An antibody Fv against an IS5-family transposase from Halobacteria

The target is an IS5-family transposase from Halobacteria, possibly one domain of it: MASLRRLAWMCRNLAKQHVDDPDVPAAPDGADGYAQWTQIALILFRVELEKSLRETEDYLNEMPGVLAVFDLDEAPHYSSFCRWENEYRMRELRRLLRA
The starting antibody Fv, heavy chain then light chain: VH: QVKLVQSGAEVKKPGASVKVSCKASGYNFISSLLAWVRQAPGQGLEWIGEILVRYGATNYAQKFQGRATMTADTSTSTVYMELSSLRSEDTAVYYCARVVLGELSMDVWGQGTTVTVSS VL: DIQMTQSPSSLSASVGDRVTITCQASQDIIKQLNWYQQKPGKAPKLLIYYADTLQSGVPSRFSGSGSGTDYTFTISSLQPEDIATYYCQQVFDNHDTFGGGTKVEIK

Predicted starting complex, target first:
Amino acid sequence: MASLRRLAWMCRNLAKQHVDDPDVPAAPDGADGYAQWTQIALILFRVELEKSLRETEDYLNEMPGVLAVFDLDEAPHYSSFCRWENEYRMRELRRLLRA
Amino acid sequence: QVKLVQSGAEVKKPGASVKVSCKASGYNFISSLLAWVRQAPGQGLEWIGEILVRYGATNYAQKFQGRATMTADTSTSTVYMELSSLRSEDTAVYYCARVVLGELSMDVWGQGTTVTVSS
Amino acid sequence: DIQMTQSPSSLSASVGDRVTITCQASQDIIKQLNWYQQKPGKAPKLLIYYADTLQSGVPSRFSGSGSGTDYTFTISSLQPEDIATYYCQQVFDNHDTFGGGTKVEIK
């Protein structure tokens, strides 16, 4: 992918196709709650970039049109990524990126 | 009501700079993404770039890289766009617009600021 | 950058006519395309986002469709107040691009 916004859109689409509730707002409970599609989309984005959790947070905050694709104005803290990646079946999520 | 109010018309000479302001009201400014778009007389719309207010992160079209500078002042809920090294082809109406998160559509536009560059 | 080719550049039609405007992207933009209306001397107004979703408050005679590289904007029954220039915009790439515009006039 030559464009990070293009990658963000692809990750969002894959995530929304993977969940039962694709139309839930990205942060329905405010800053501390994130929809399942949003968590998955951000995990896929990090995985494809091959960046650390901290690097991914920094990149998202520096790329205004990329955050907006995820319906966000601020990147999740890297500890959220850590928590999510421990909860999901990472082999299955990585397979979505190859489809 | 969400509203974007821009600064008044400017007349500049080639080589000068212009700084246009866009004051936002009626919504949460810190959580906003704003874009600048210009339109030369009789021509179409041209995207200049965008700014995410929270961290001041910017993204400019390649044509404007190095000449355009966007900043935000959260204390006045105002975004600025400065264009340097002006040429006659920079004569245009300059618009700011709110970009909707998730859609990337521009749902609220400023009234426009006419910038005229002439000798 | 993704190029947007908008057709036609202008058209004239009668009140009540069906009007069709097209935009073609230089590559697949997966429906990340918006439509705007601009009346003389005014700022643009958002009509449609995600290629086919009508903005709140926009009359139902306006519609959009398309996927991949080919997108269509339709006015089902042209009204006198629809005299304007219409623009598409892709938001798929890092830098947005607009189509060249279509000026719609009444015969």
Every structure, and every gain, loss or neutral effect described here, is a computed estimate and not a measurement. Residues are numbered sequentially along each chain.

The first change was heavy Y to R at position 55, in the second CDR loop. Predicted binding improved greatly relative to the starting design, and this variant became the current lead. Heavy Y55 had packed against target N61 and E74. Heavy R55 kept N61 and formed a salt bridge with E74. The likely reason is charge: arginine can pair with an acidic residue, and tyrosine cannot. The gain came despite the loss of a few contacts elsewhere, including a hydrogen bond from light Y50 to target R12.

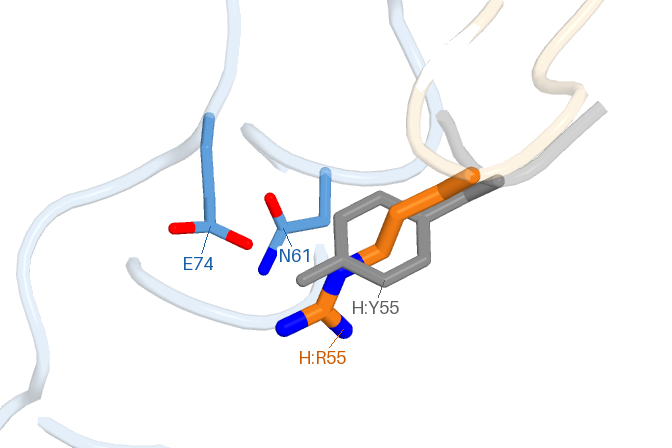
Heavy Y55R beside target N61 and E74, with the old side chain in gray, the new one in orange and the target's residues in blue. Each close-up shows one of several predicted models, with close polar atoms joined by dashes; the description keeps to bonds found in a majority of the models.

The next design combined heavy A to F at position 57, also in the second CDR loop, with light D to N at position 93, in the third. The double variant showed much poorer predicted binding, so the current lead stayed. In the lead, heavy A57 lay against target E62 and P64. Light D93 held target S3 and R6 through its side chain, R6 by a salt bridge, and R5 through its backbone. The model gave no trustworthy placement for the variant, so its new contacts cannot be described. Asparagine has no charge to offer R6, and phenylalanine is far bulkier than alanine; either could have contributed.

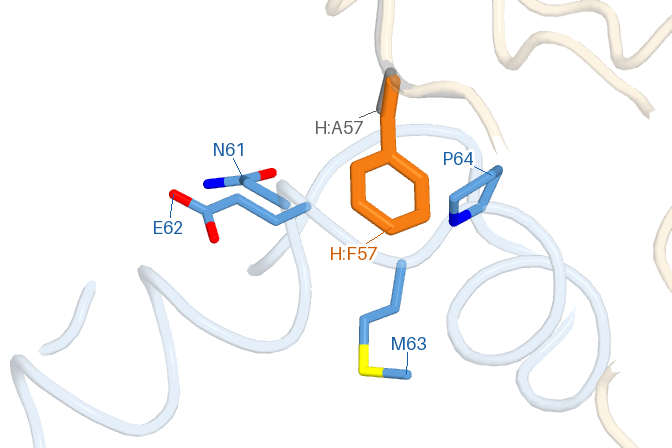
Heavy A57F, laid onto the earlier design's pose, near target N61, E62, M63 and P64.

Two heavy-chain changes followed together: L to M at position 52, in the second CDR loop, and L to K at position 101, in the third. Under this pair, binding to the target was predicted to be better, and the design became the current lead. Heavy M52 kept its predecessor's contacts with target P64, L67 and D73 and added A68. Heavy K101 kept A68, D71 and D73 and added L72. A positive lysine plausibly suits a site with two aspartates better than leucine does, though no salt bridge was modelled there. The two changes were not tested apart.

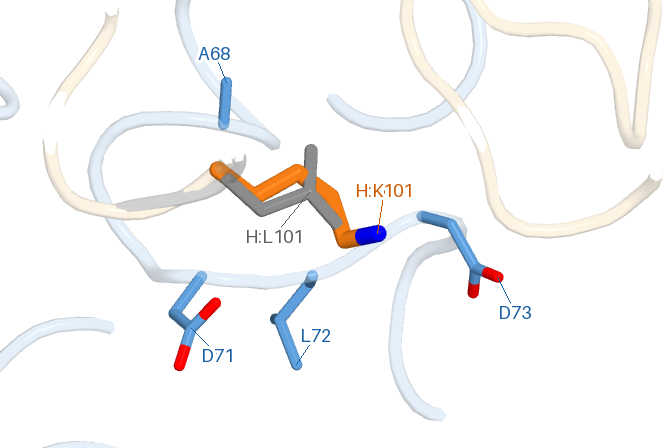
Heavy L101K near target A68, D71, L72 and D73.

Next came heavy E to P at position 50 with heavy T to W at position 58, both in the second CDR loop. The consequence was greatly weakened predicted binding, and the lead was kept. Heavy E50 had made a salt bridge with target R5, packed on P64 and bonded through its side chain to the backbone of G65. Heavy P50 made no lasting contact. Heavy W58 packed on P64 and G65, where T58 had only grazed the target. Proline has neither the charge nor the polar group of glutamate, which may explain much of the loss, but the tryptophan cannot be cleared.

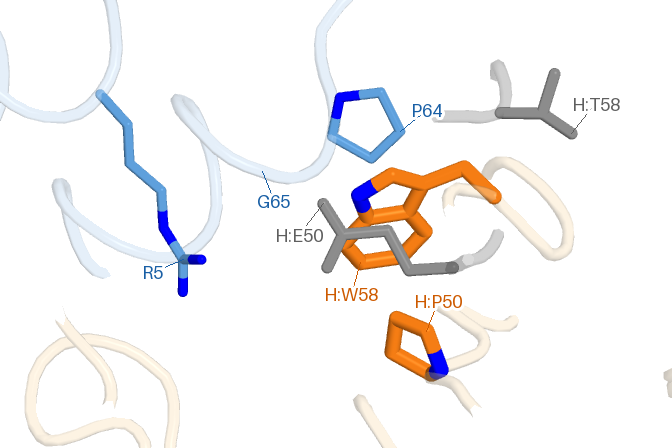
Heavy E50P and T58W near target R5, P64 and G65.

Position 50 of the heavy chain changed again, now E to D, alongside light F to I at position 92, in the third CDR loop. Relative to the current lead, predicted binding was much weaker, and the lead stood. Light F92 had packed on target R6 and W9, while heavy E50 had the contacts just described. No reliable pose was obtained for the variant. Aspartate keeps the charge but is shorter, and isoleucine lacks an aromatic ring, so either change might have hurt.

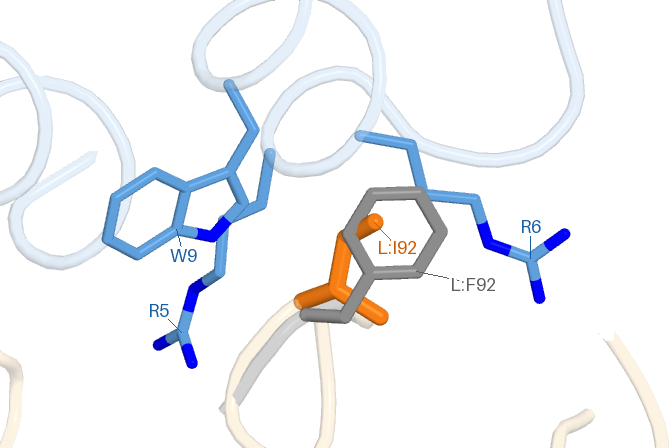
Light F92I, laid onto the earlier design's pose, near target R5, R6 and W9.

Three changes were then made at once: heavy L to I at position 104, in the third CDR loop; light Q to L at position 32, in the first; and light N to D at position 94, in the third. The triple variant showed better predicted binding and became the current lead. Heavy I104 kept target W9 and A68 but gave up R5. Light L32 stayed on W9, as Q32 had. Light N94 had bonded to S3 and R5 through its backbone; D94 instead used its side chain to bond S3 and the backbone of R5, and also packed on S3. Heavy E50 lost its salt bridge with R5. Leucine's nonpolar side chain may suit W9 better than glutamine's, but the contributions of the three changes cannot be separated.

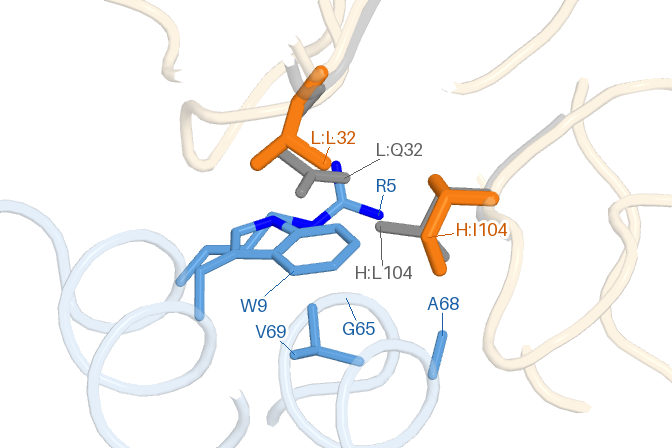
Heavy L104I and light Q32L near target R5, W9, G65, A68 and V69.

Light F to Y at position 92 was tested alone. Under it, predicted binding to the target was essentially unaffected, and the lead was retained. Light Y92 packed on target R6 and W9 just as F92 had. Both residues are aromatic, which probably explains the tolerance.

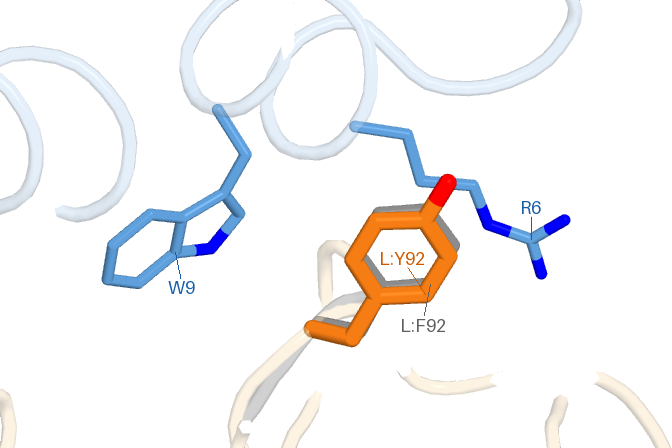
Light F92Y beside target R6 and W9.

The following design paired heavy R to Y at position 54, in the second CDR loop, with light Y to L at position 50, in the second loop of its own chain. The consequence was much weaker predicted binding, and the lead did not change. Heavy R54 had packed on target D73 and E74 and formed a salt bridge with D73. Heavy Y54 still packed on both but had only a hydrogen bond to E74. Light Y50 had bonded to R12; L50 packed on W9 instead. The loss of arginine's charge beside two acidic residues is a reasonable explanation, though not an isolated one, and a new salt bridge from heavy K101 to D73 did not rescue the design.

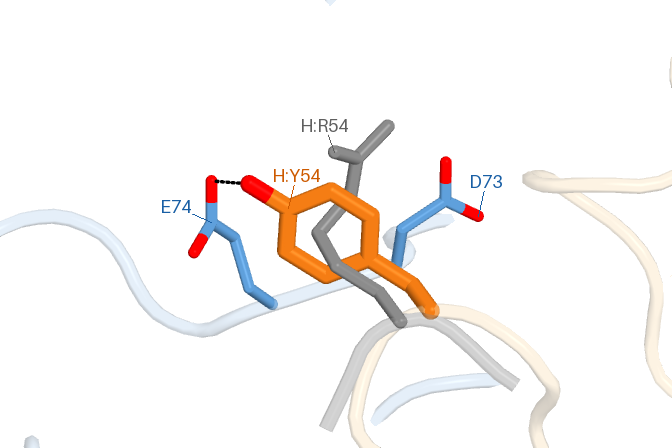
Heavy R54Y near target D73 and E74.

Heavy L to V at position 33, in the first CDR loop, was made alone. Predicted binding was far weaker than the current lead's, so the lead stayed. Heavy L33 had touched target P64 and A68 only lightly, and the variant yielded no dependable pose. Valine is slightly smaller, but such faint contacts do not account for so large a drop.

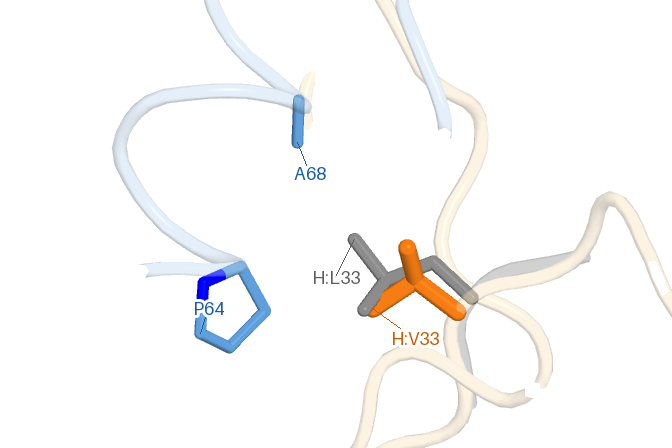
Heavy L33V near target P64 and A68.

Heavy G to D at position 102, in the third CDR loop, was next combined with light F to Y at position 92. This pair showed much poorer predicted binding, and the lead was kept. The backbone of heavy G102 had bonded to target R12 and to the backbone of A68; the variant's pose was too uncertain to read. Since light F92Y had been neutral alone, suspicion falls on G102D, perhaps because aspartate puts a charged side chain where glycine has none.

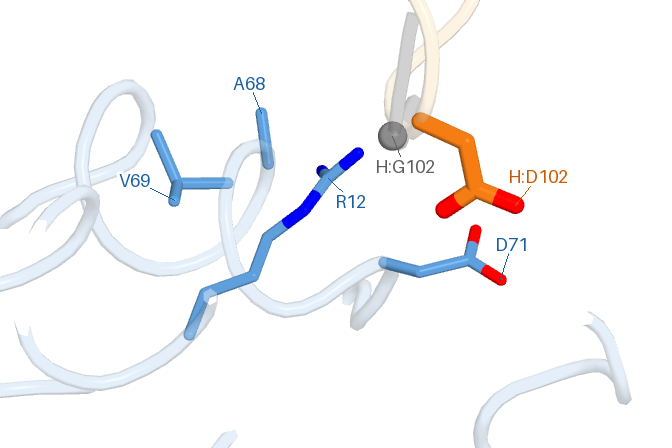
Heavy G102D, laid onto the earlier design's pose, near target R12, A68, V69 and D71.

Heavy M to L at position 52 and heavy A to K at position 57 were then made together. Under them, binding was predicted to be worse, and the lead remained. Heavy L52 kept target P64, L67 and D73 but lost A68. Heavy K57 kept E62 and P64 and gained a salt bridge with E62. Meanwhile heavy E50 lost its packing on P64 and its bond to the backbone of G65. The new charge pair apparently did not make up for those losses.

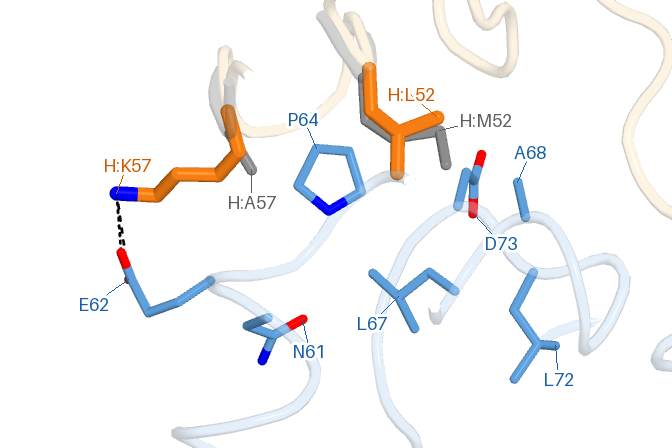
Heavy M52L and A57K near target N61, E62, P64, L67, A68, L72 and D73.

Heavy A to M at position 57 was tested alone. The consequence was a large predicted loss of binding, and the lead was unchanged. Heavy M57 packed on target N61, P64 and L67, giving up E62, while heavy E50 came away from P64. The longer side chain may have crowded its neighbor.

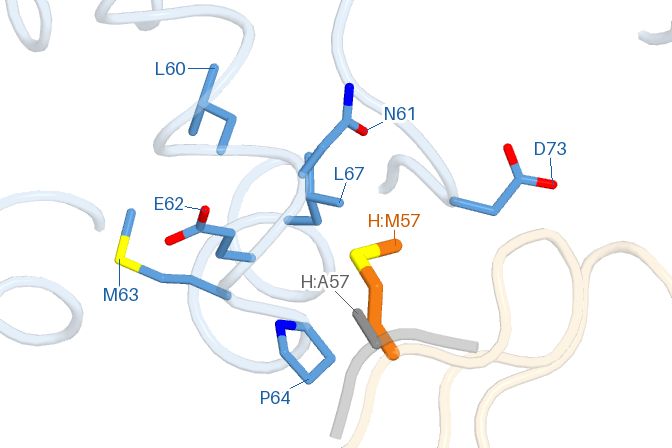
Heavy A57M near target L60, N61, E62, M63, P64, L67 and D73.

Another single change was light Y to F at position 50. Predicted binding was about the same as the current lead's, and the lead was retained. Light Y50 had bonded to target R12; F50 merely brushed W9 and R12. The tyrosine's hydroxyl, the only group removed, therefore seems to matter little.

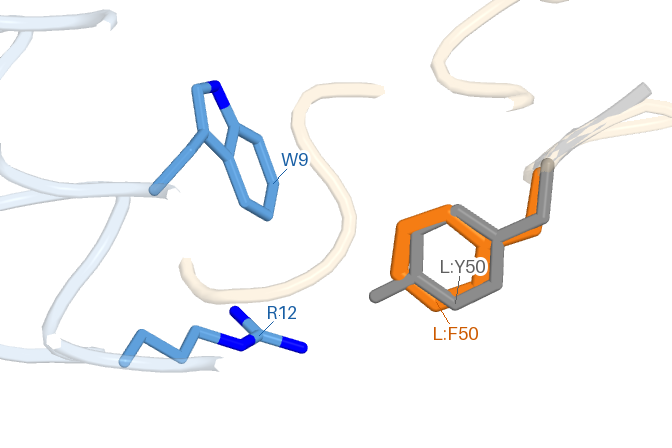
Light Y50F near target W9 and R12.

Three changes came next: heavy S to T at position 31, in the first CDR loop; heavy T to L at position 58; and light D to F at position 94. The triple variant showed poorer predicted binding, and the lead stood. Heavy T31 and L58 touched the target as faintly as their predecessors. Light F94 packed on target R5 and G65 but lost D94's contacts with S3 and its bond to the backbone of R5. Phenylalanine's side chain cannot make those polar bonds, a plausible though unisolated cause.

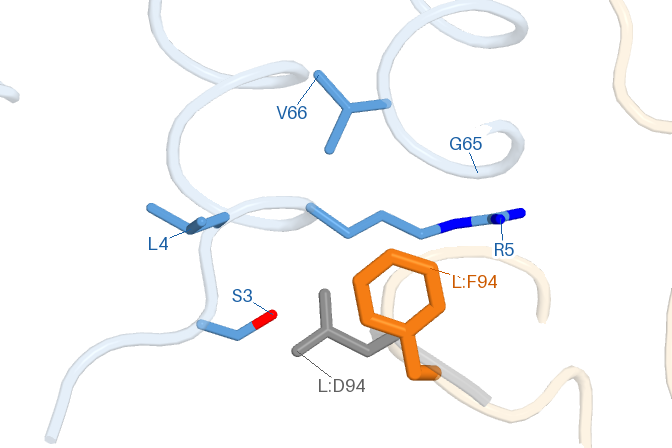
Light D94F near target S3, L4, R5, G65 and V66.

Heavy R to Q at position 55 was then paired with light D to T at position 96, in the third CDR loop. Under this pair, predicted binding was far worse, and the lead was kept. Heavy Q55 stayed on target N61 but lost the salt bridge with E74. Light D96 had a salt bridge with R5; T96 made no lasting contact. Both replacements are uncharged, so the loss of two charge pairs probably explains the drop, even though heavy E50 regained its salt bridge with R5.

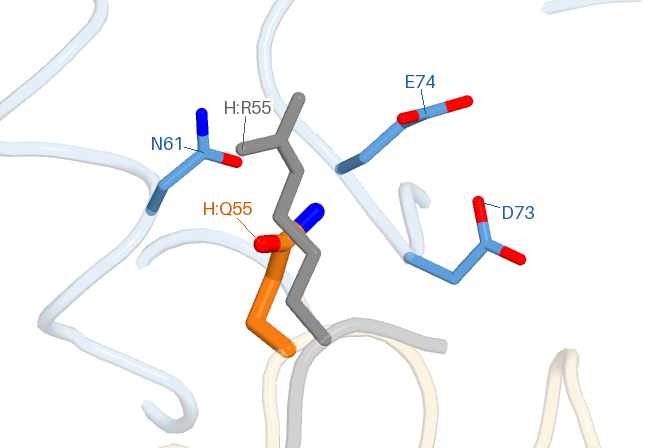
Heavy R55Q near target N61, D73 and E74.

The last design joined heavy R to K at position 55, heavy I to L at position 104 and light V to S at position 91, in the third CDR loop. Predicted binding was weaker than the current lead's, which therefore stayed in place. Heavy K55 kept target N61 and the salt bridge with E74, L104 kept W9 and A68 and regained R5, and S91 kept its backbone bond to W9. Contacts to R12 from heavy G102 and light Y50 disappeared. The changed positions themselves offer no clear explanation.

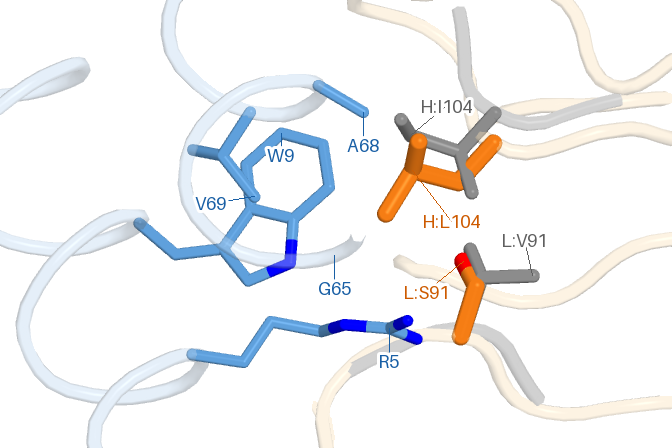
Heavy I104L and light V91S near target R5, W9, G65, A68 and V69.

The best design overall was therefore the triple variant with heavy I104, light L32 and light D94, which also carried heavy R55, M52 and K101. It is predicted to bind far better than the starting design: VH: QVKLVQSGAEVKKPGASVKVSCKASGYNFISSLLAWVRQAPGQGLEWIGEIMVRRGATNYAQKFQGRATMTADTSTSTVYMELSSLRSEDTAVYYCARVVKGEISMDVWGQGTTVTVSS VL: DIQMTQSPSSLSASVGDRVTITCQASQDIIKLLNWYQQKPGKAPKLLIYYADTLQSGVPSRFSGSGSGTDYTFTISSLQPEDIATYYCQQVFDDHDTFGGGTKVEIK

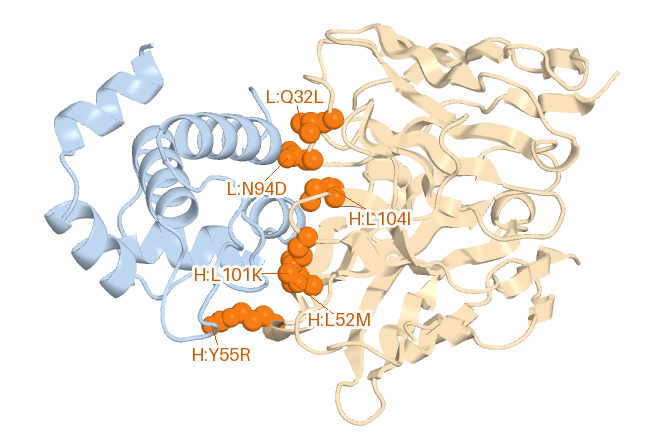
The whole final complex, with the target in pale blue, the binder in pale orange and the side chains that differ from the start as orange spheres.

What the predictions favor is a binder that matches charge at both edges of the site and stays compact between them. Toward target D73 and E74, heavy positions 54 and 55 call for positive side chains. Arginine at 55 has the firmest support, since it helped when introduced alone; the evidence at 54 comes from a paired change. Lysine at 101 fits the same pattern, with the same doubt.

Toward target S3, R5 and R6, light positions 93, 94 and 96 favor aspartate, and heavy 50 favors glutamate. All of these were tested only in company. Around target W9, light 92 should probably stay aromatic: tyrosine served as well as phenylalanine, while isoleucine appeared only in a failing pair. Light 50 tolerates phenylalanine, and nonpolar residues at light 32 and heavy 104 are consistent with the results.

Near target E62 and P64, heavy 57 should stay small. Alanine outperformed phenylalanine, lysine and methionine, the last of these in isolation. Heavy 52 suits methionine, though never tested alone. Leucine at heavy 33 should be left as it is, for reasons the contacts do not reveal, and glycine at heavy 102 is best preserved. The main things to avoid are bulk at heavy 57 and the removal of charges that pair with the target.